Biochemist: The target is the hydrogenase maturation factor HypC from Pseudomonadota: MCLAIPARVVSVDSDEMAIVALEGIRKPVSTALLEEVAVGDYVLVHVGYALHKLSEEEAERTLQLMAEAGVLAEELEEMAGEPVVGTDA

The starting antibody Fv, numbered sequentially along its heavy (HC) and light (LC) chains: VH: QVQLVQSGAEVKKPGASVKVSCKGSGYTFTNDILHWVRQAPGQRLEWIGEILPYNGEAYYNQKFKGRVTLTVDISASTAYMELSSLRSEDTAVYYCARLVILDKKKLAFDVWGQGTLVTVSS VL: DVVMTQSPLSLPVTPGEPASISCRSSQSVLQNNGFTSTNWYLQKPGQSPQLLIYGVSNRFSGVPDRFSGSGSGTDFTLKISRVEAEDVGVYYCMQVGSTSFTFGQGTKVEIK

Structural biologist: Every structure and binding effect we discuss is computed rather than measured.

Biochemist: Does HC E57W + HC K104Y + LC S98L help or hurt?

Structural biologist: It is predicted to hurt badly. In the starting design, HC Glu57 forms a salt bridge with target Arg8, HC Lys104 rests against target Met17, and LC Ser98 meets target Arg26 and Ala80. The variant cannot be placed reliably, so lost charge pairing and added bulk are only possible causes. We keep the start.

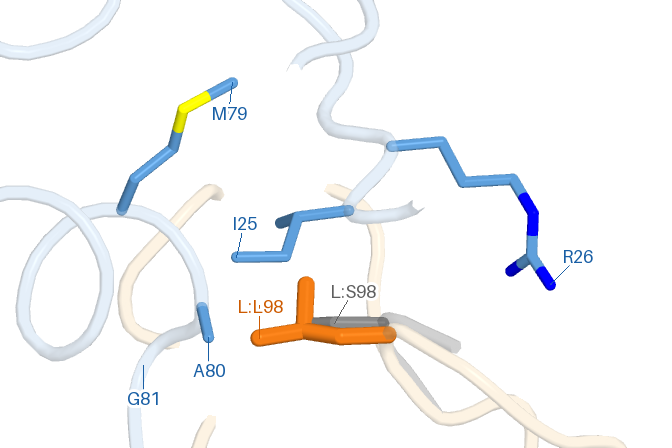
LC S98L laid onto the earlier pose near target Arg26 and Ala80, with the old side chain gray, the new one orange and target residues blue. The close-ups each come from a single predicted structure, whose polar contacts are dashed; the text goes by what most predictions agree on, which may be fewer bonds.

Biochemist: How does HC Y59Q + HC I101Y + HC L107W alter recognition of the target?

Structural biologist: Predicted recognition worsens. HC Tyr59 originally touches target Gly24, while HC Ile101 and Leu107 together cover target Met17, Ala18, Ile19 and Pro28. Two large rings may fit that nonpolar patch poorly, but the new arrangement is uncertain.

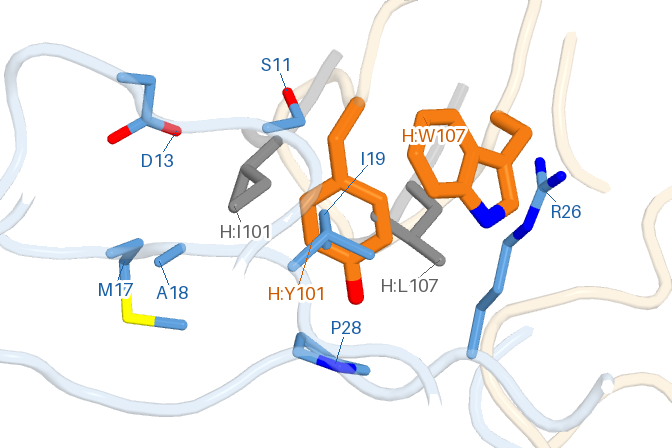
HC I101Y + HC L107W with target Met17, Ala18, Ile19 and Pro28.

Biochemist: Suppose HC N55V + LC N32S were present. Would this be a poorer binder?

Structural biologist: Yes, a poorer one by prediction. HC Asn55 only grazes target Arg8, and LC Asn32 has no consistent partner. With no dependable structure for the variant, the contacts leave the loss unexplained.

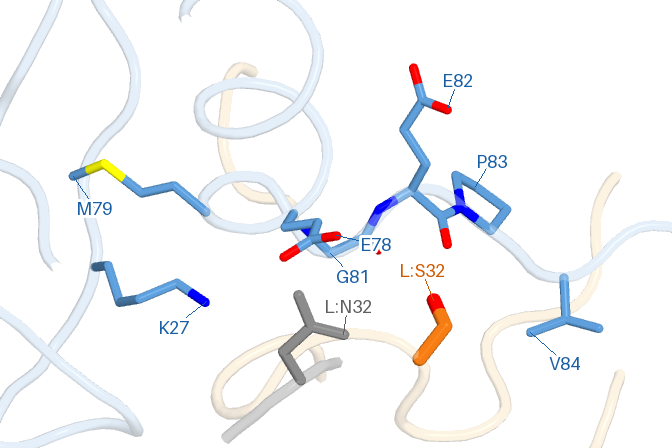
LC N32S overlaid on the earlier pose, with target Lys27, Glu78 and Met79.

Biochemist: Does HC N55D make it a weaker binder?

Structural biologist: No, computed binding is about unchanged. Aspartate turns the glancing contact with target Arg8 into a salt bridge, and contacts with target Val84 and Thr87 appear elsewhere. Perhaps the charge pair only just repays the cost of shedding water. The start remains the best design so far.

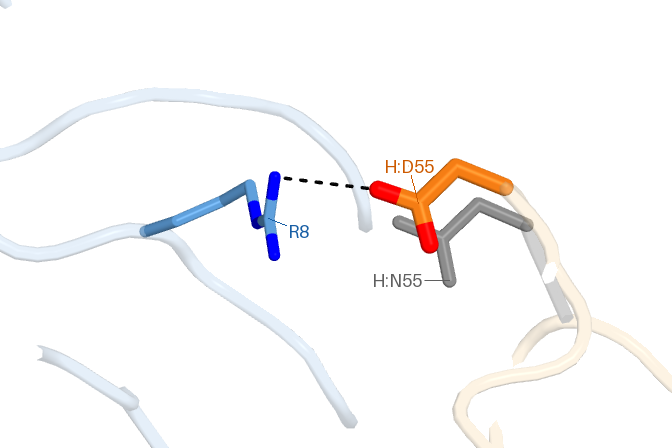
HC N55D beside target Arg8.

Biochemist: What do you predict for complex formation with HC L52Y?

Structural biologist: It is predicted to be strongly favored. Leucine at this CDR-H2 position lies against target Val10; tyrosine keeps that contact and also reaches target Ala21. The broader ring probably covers more of this nonpolar strand surface. Meanwhile, HC Lys105 replaces HC Lys104 against target Met17. This becomes the best design so far.

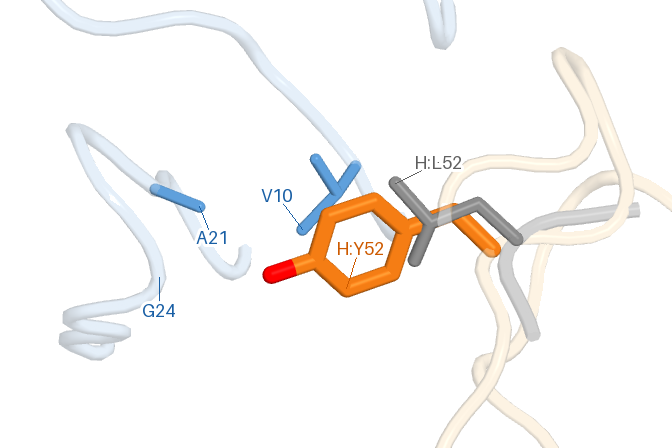
HC L52Y with target Val10, Ala21 and Gly24.

Biochemist: On that background, does HC E50L + LC G97N help or hurt?

Structural biologist: It hurts greatly in the prediction. Both original residues hold target Arg26, HC Glu50 by a salt bridge and LC Gly97 through its backbone. Leucine cannot pair with the charge, and asparagine might crowd the site, but the variant has no reliable placement and neither edit is isolated.

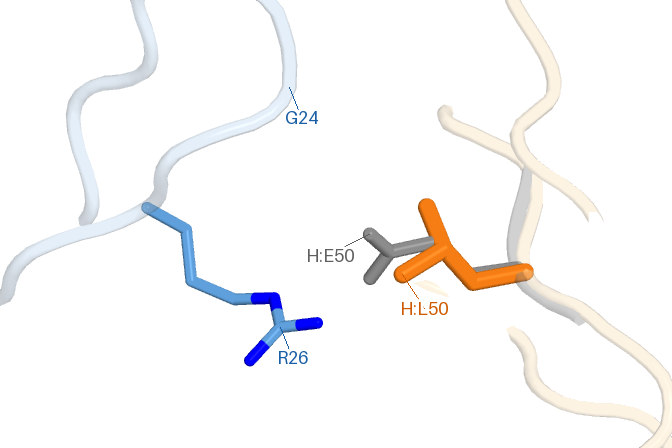
HC E50L superimposed on the earlier pose, with target Gly24 and Arg26.

Biochemist: What does HC D32H + HC Y54T + HC L99M do to recognition?

Structural biologist: Modelled recognition worsens. HC His32 loses the aspartate's hydrogen bond to target Ser11. HC Thr54 keeps only target Val39, where tyrosine also engaged target Arg8, Val10 and Gly40. HC Met99 sits more closely against target Ile19 and Arg26 than leucine did, apparently without making up the difference.

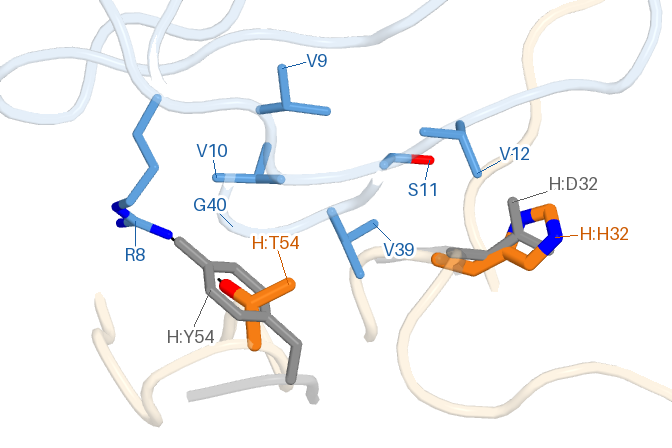
HC Y54T + HC D32H with target Arg8, Val10, Ser11 and Val39.

Biochemist: Suppose we had HC E50D. Would the binder be poorer?

Structural biologist: Yes, it is expected to be far poorer. Aspartate keeps the charge but is one methylene shorter. The new geometry is uncertain, but I infer that the salt bridge to target Arg26 needs glutamate's reach as well as its charge, which also fits the trial containing HC E50L.

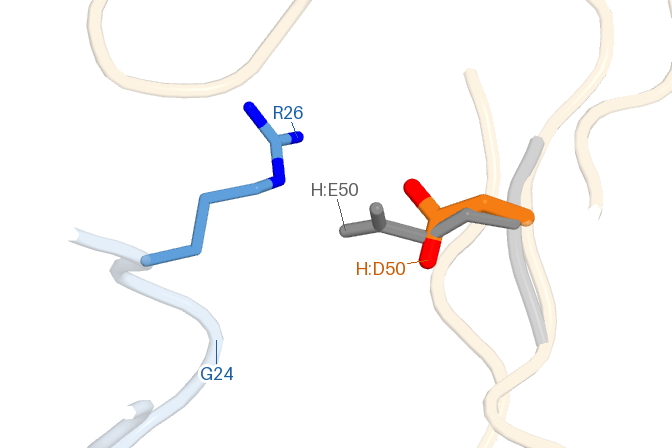
HC E50D laid onto the earlier pose beside target Gly24 and Arg26.

Biochemist: Does HC N31D + HC I101R weaken binding?

Structural biologist: Yes, predicted binding is much weaker. HC Asn31 hydrogen-bonds to target Ser11 and Val12 through its backbone, which aspartate could in principle preserve. Arginine replaces HC Ile101 against nonpolar target Met17, Ala18 and Ile19. Charge there is a plausible problem, though paired edits and an unresolved pose prevent a firm assignment.

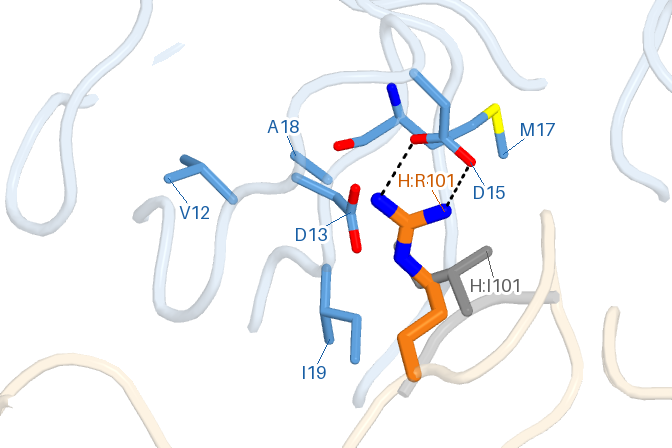
HC I101R with target Asp13, Met17, Ala18 and Ile19.

Biochemist: Predict the effect of HC Y54E + LC S98T + LC S100F on complex formation.

Structural biologist: It is predicted to be essentially unaffected. HC Glu54 gives up much of the ring's packing but forms a salt bridge with target Arg8, possibly an even trade. LC Thr98 retains the backbone pairing with target Arg26 and the contacts with target Ala80. LC Phe100, like serine, merely brushes target Arg26. The best design so far still carries only HC L52Y.

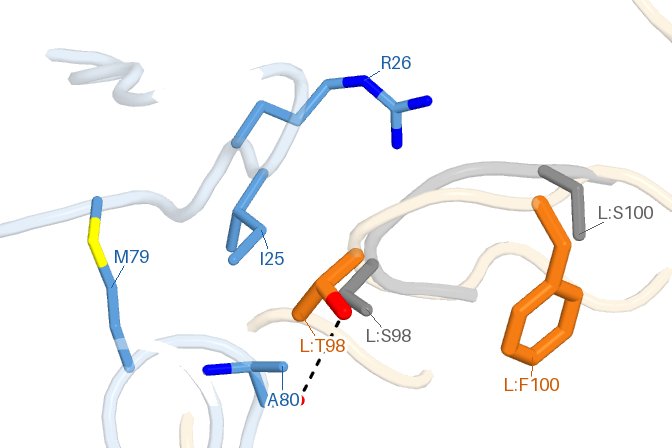
LC S98T + LC S100F with target Ile25, Arg26 and Ala80.

Biochemist: Does HC N55D + HC K105H help or hurt?

Structural biologist: It is predicted to hurt. HC Asp55 gains its salt bridge to target Arg8, but HC Tyr54 loses its hydrogen bond to that arginine and its contact with target Val10. HC His105 leaves the lysine's partner, target Met17, for target Val84, Gly86 and Thr87. Either rearrangement could contribute.

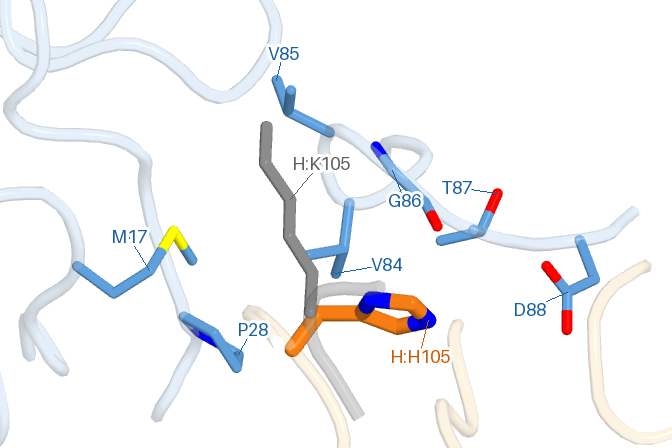
HC K105H with target Met17, Val84, Gly86 and Thr87.

Biochemist: How does HC N55D + LC F101V alter recognition?

Structural biologist: Computed recognition is about the same. HC Asp55 again pairs with target Arg8 while HC Tyr54 loses the same contacts, suggesting that these neighbors compete. LC Val101 scarcely reaches target Arg26, which phenylalanine lay against, but the backbone of LC Ser100 gains a hydrogen bond to it. We carry neither edit forward from this trial.

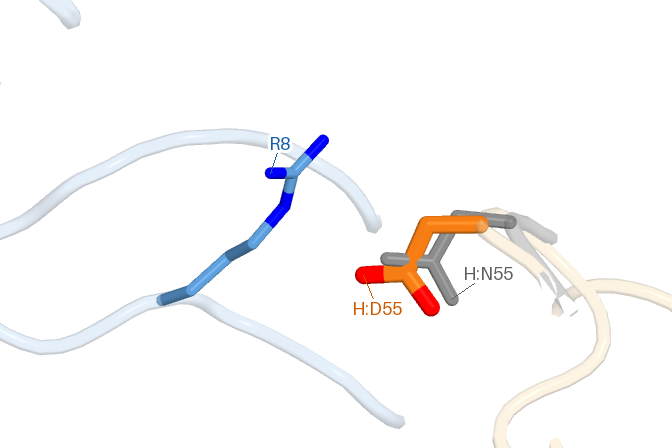
HC N55D and target Arg8.

Biochemist: Suppose HC D32L + HC K106D + LC F35I were present. Would it bind more poorly?

Structural biologist: No, it is predicted to bind better. HC Leu32 gives up the hydrogen bond to target Ser11, LC Ile35 loses the ring's contacts with target Lys27 and Pro28, and HC position 106 has no lasting partner either way. The binder shifts, returning HC Lys104 to target Met17 in place of HC Lys105. These contacts do not explain the gain, but all three edits join the best design so far.

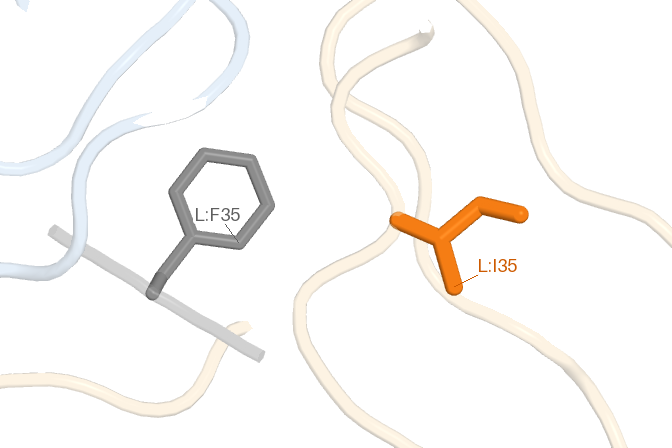
LC F35I, with the old binder laid onto the new pose and no target residue close enough to draw.

Biochemist: Does HC I33Q + HC Y52S + HC K105W make it a weaker binder?

Structural biologist: No, modelled binding holds roughly level. HC Gln33 trades target Ser11 and Ile19 for Val10, and HC Ser52 largely loses tyrosine's hold on target Val10 and Ala21. The pose shifts, and HC Trp105 settles against target Met17, Pro28 and Val29, whereas lysine made only faint contacts. That packing may offset the lost tyrosine. The edits are not kept.

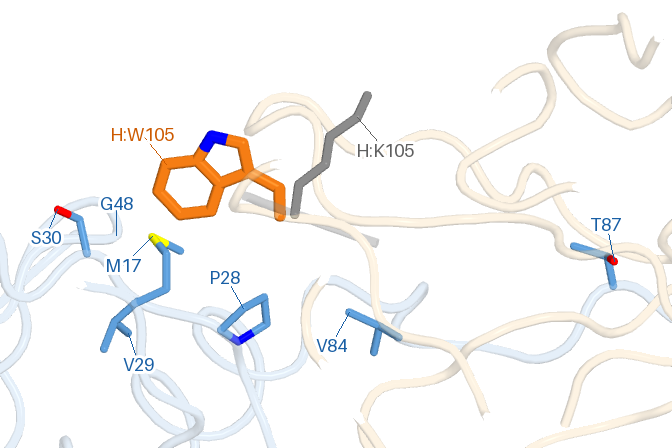
HC K105W with target Met17, Pro28 and Val29.

Biochemist: What is the forecast for complex formation with HC E57Q + HC I101K + HC K104R?

Structural biologist: It is predicted to be strongly disfavored. Glutamine removes the charge that HC Glu57 offers target Arg8. Lysine replaces HC Ile101 against target Asp13, Met17, Ala18 and Ile19, and arginine replaces HC Lys104 beside target Met17. No trustworthy pose emerges. Each replacement of HC Ile101 has accompanied a loss, suggesting a need for aliphatic packing, though always alongside other edits.

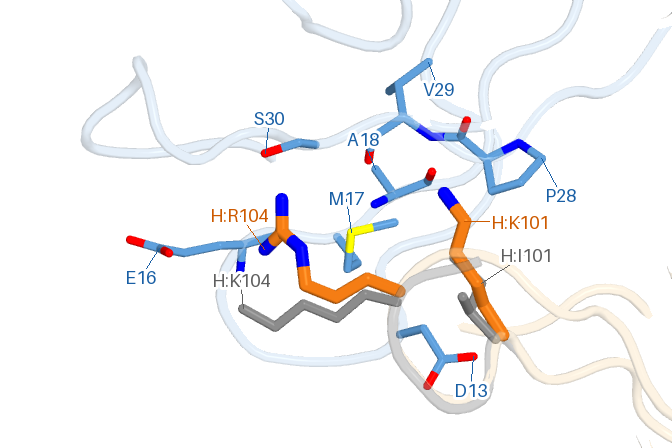
HC I101K + HC K104R overlaid on the earlier pose, with target Asp13, Met17 and Ala18.

Biochemist: Does LC G97D + LC F101V help or hurt?

Structural biologist: It helps, by prediction. LC Asp97 keeps glycine's backbone hydrogen bond to target Arg26, while the smaller LC Val101 mostly withdraws from that arginine. As the pose shifts, HC Glu50 packs against target Arg26 and LC Ile35 reaches target Ala80. Extra room or nearby negative charge may suit the arginine, although no new salt bridge appears. Both edits enter the best design so far.

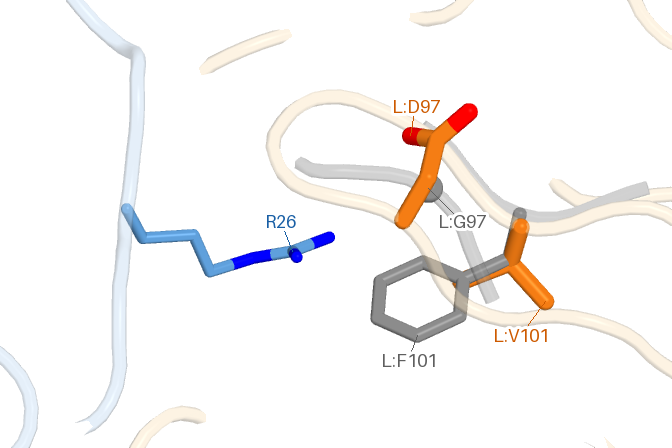
LC G97D + LC F101V with target Arg26.

Biochemist: How does LC D97T change recognition?

Structural biologist: Predicted recognition is essentially unchanged. Threonine makes the same backbone hydrogen bond to target Arg26, so the aspartate's charge seems dispensable. Added contacts elsewhere, including HC Leu107 against target Pro28, bring no clear benefit. LC Asp97 stays.

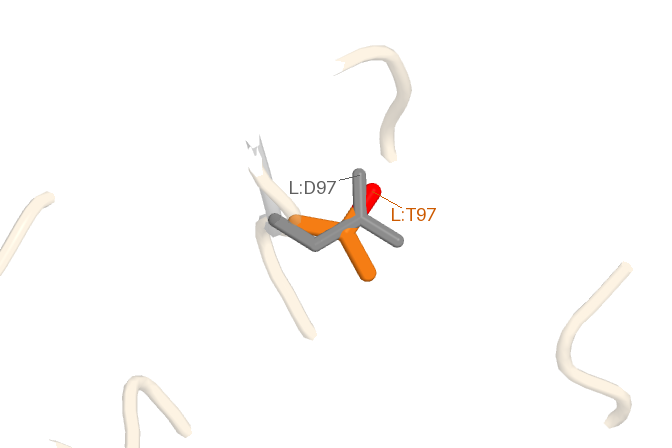
LC D97T, with no target residue near enough to be shown.

Biochemist: Suppose HC Y54E were the only edit. Would the binder become poorer?

Structural biologist: No, it is expected to be about as good. Tyrosine lies across target Arg8, Val10, Val39 and Gly40; glutamate keeps target Val39 and forms a salt bridge with target Arg8. Charge pairing apparently substitutes for broad packing, whereas threonine offered neither. HC Tyr54 stays.

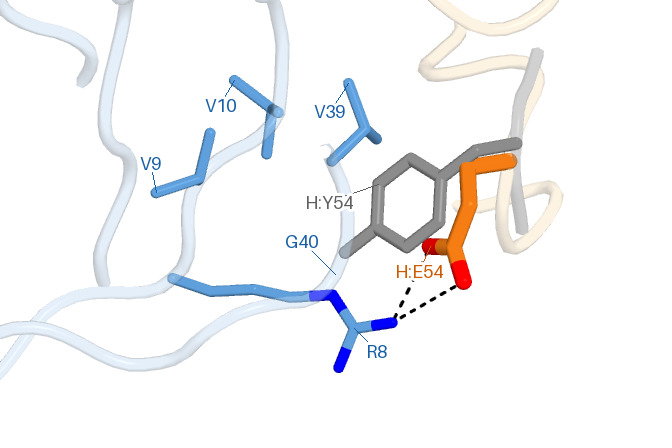
HC Y54E with target Arg8, Val10, Val39 and Gly40.

Biochemist: Which design ranks best overall?

Structural biologist: The one carrying HC D32L + HC L52Y + HC K106D + LC F35I + LC G97D + LC F101V. It is predicted to bind far better than the start, with a confidently modelled interface.

Its sequence is: VH: QVQLVQSGAEVKKPGASVKVSCKGSGYTFTNLILHWVRQAPGQRLEWIGEIYPYNGEAYYNQKFKGRVTLTVDISASTAYMELSSLRSEDTAVYYCARLVILDKKDLAFDVWGQGTLVTVSS VL: DVVMTQSPLSLPVTPGEPASISCRSSQSVLQNNGITSTNWYLQKPGQSPQLLIYGVSNRFSGVPDRFSGSGSGTDFTLKISRVEAEDVGVYYCMQVDSTSVTFGQGTKVEIK

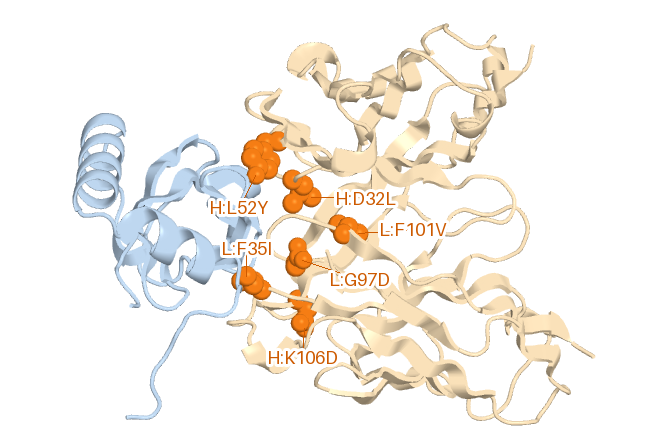
The whole final complex, with the target pale blue, the binder pale orange and side chains that differ from the start as orange spheres.

Biochemist: So what does this target want from a binder?

Structural biologist: The predictions favor covering its nonpolar strand surface. HC Tyr52 spans target Val10 and Ala21 and gives the clearest isolated gain. HC Ile33 covers target Val10 and Ile19, while HC Ile101 lies over target Met17, Ala18, Ile19 and Pro28.

They also favor a long acidic side chain, HC Glu50, against target Arg26, supported by backbone hydrogen bonds from LC positions 97 and 98. Aspartate or threonine serves at the first, and serine or threonine at the second. The backbone of HC Asn31 holds target Ser11 and Val12, and HC position 54 accepts either tyrosine's ring or glutamate's charge beside target Arg8.

Above all, the predictions argue against shortening HC Glu50. With less certainty, because the edits come in groups, they argue against removing its charge or putting a basic or aromatic residue at HC position 101. An extra salt bridge from HC position 55 brings no predicted advantage.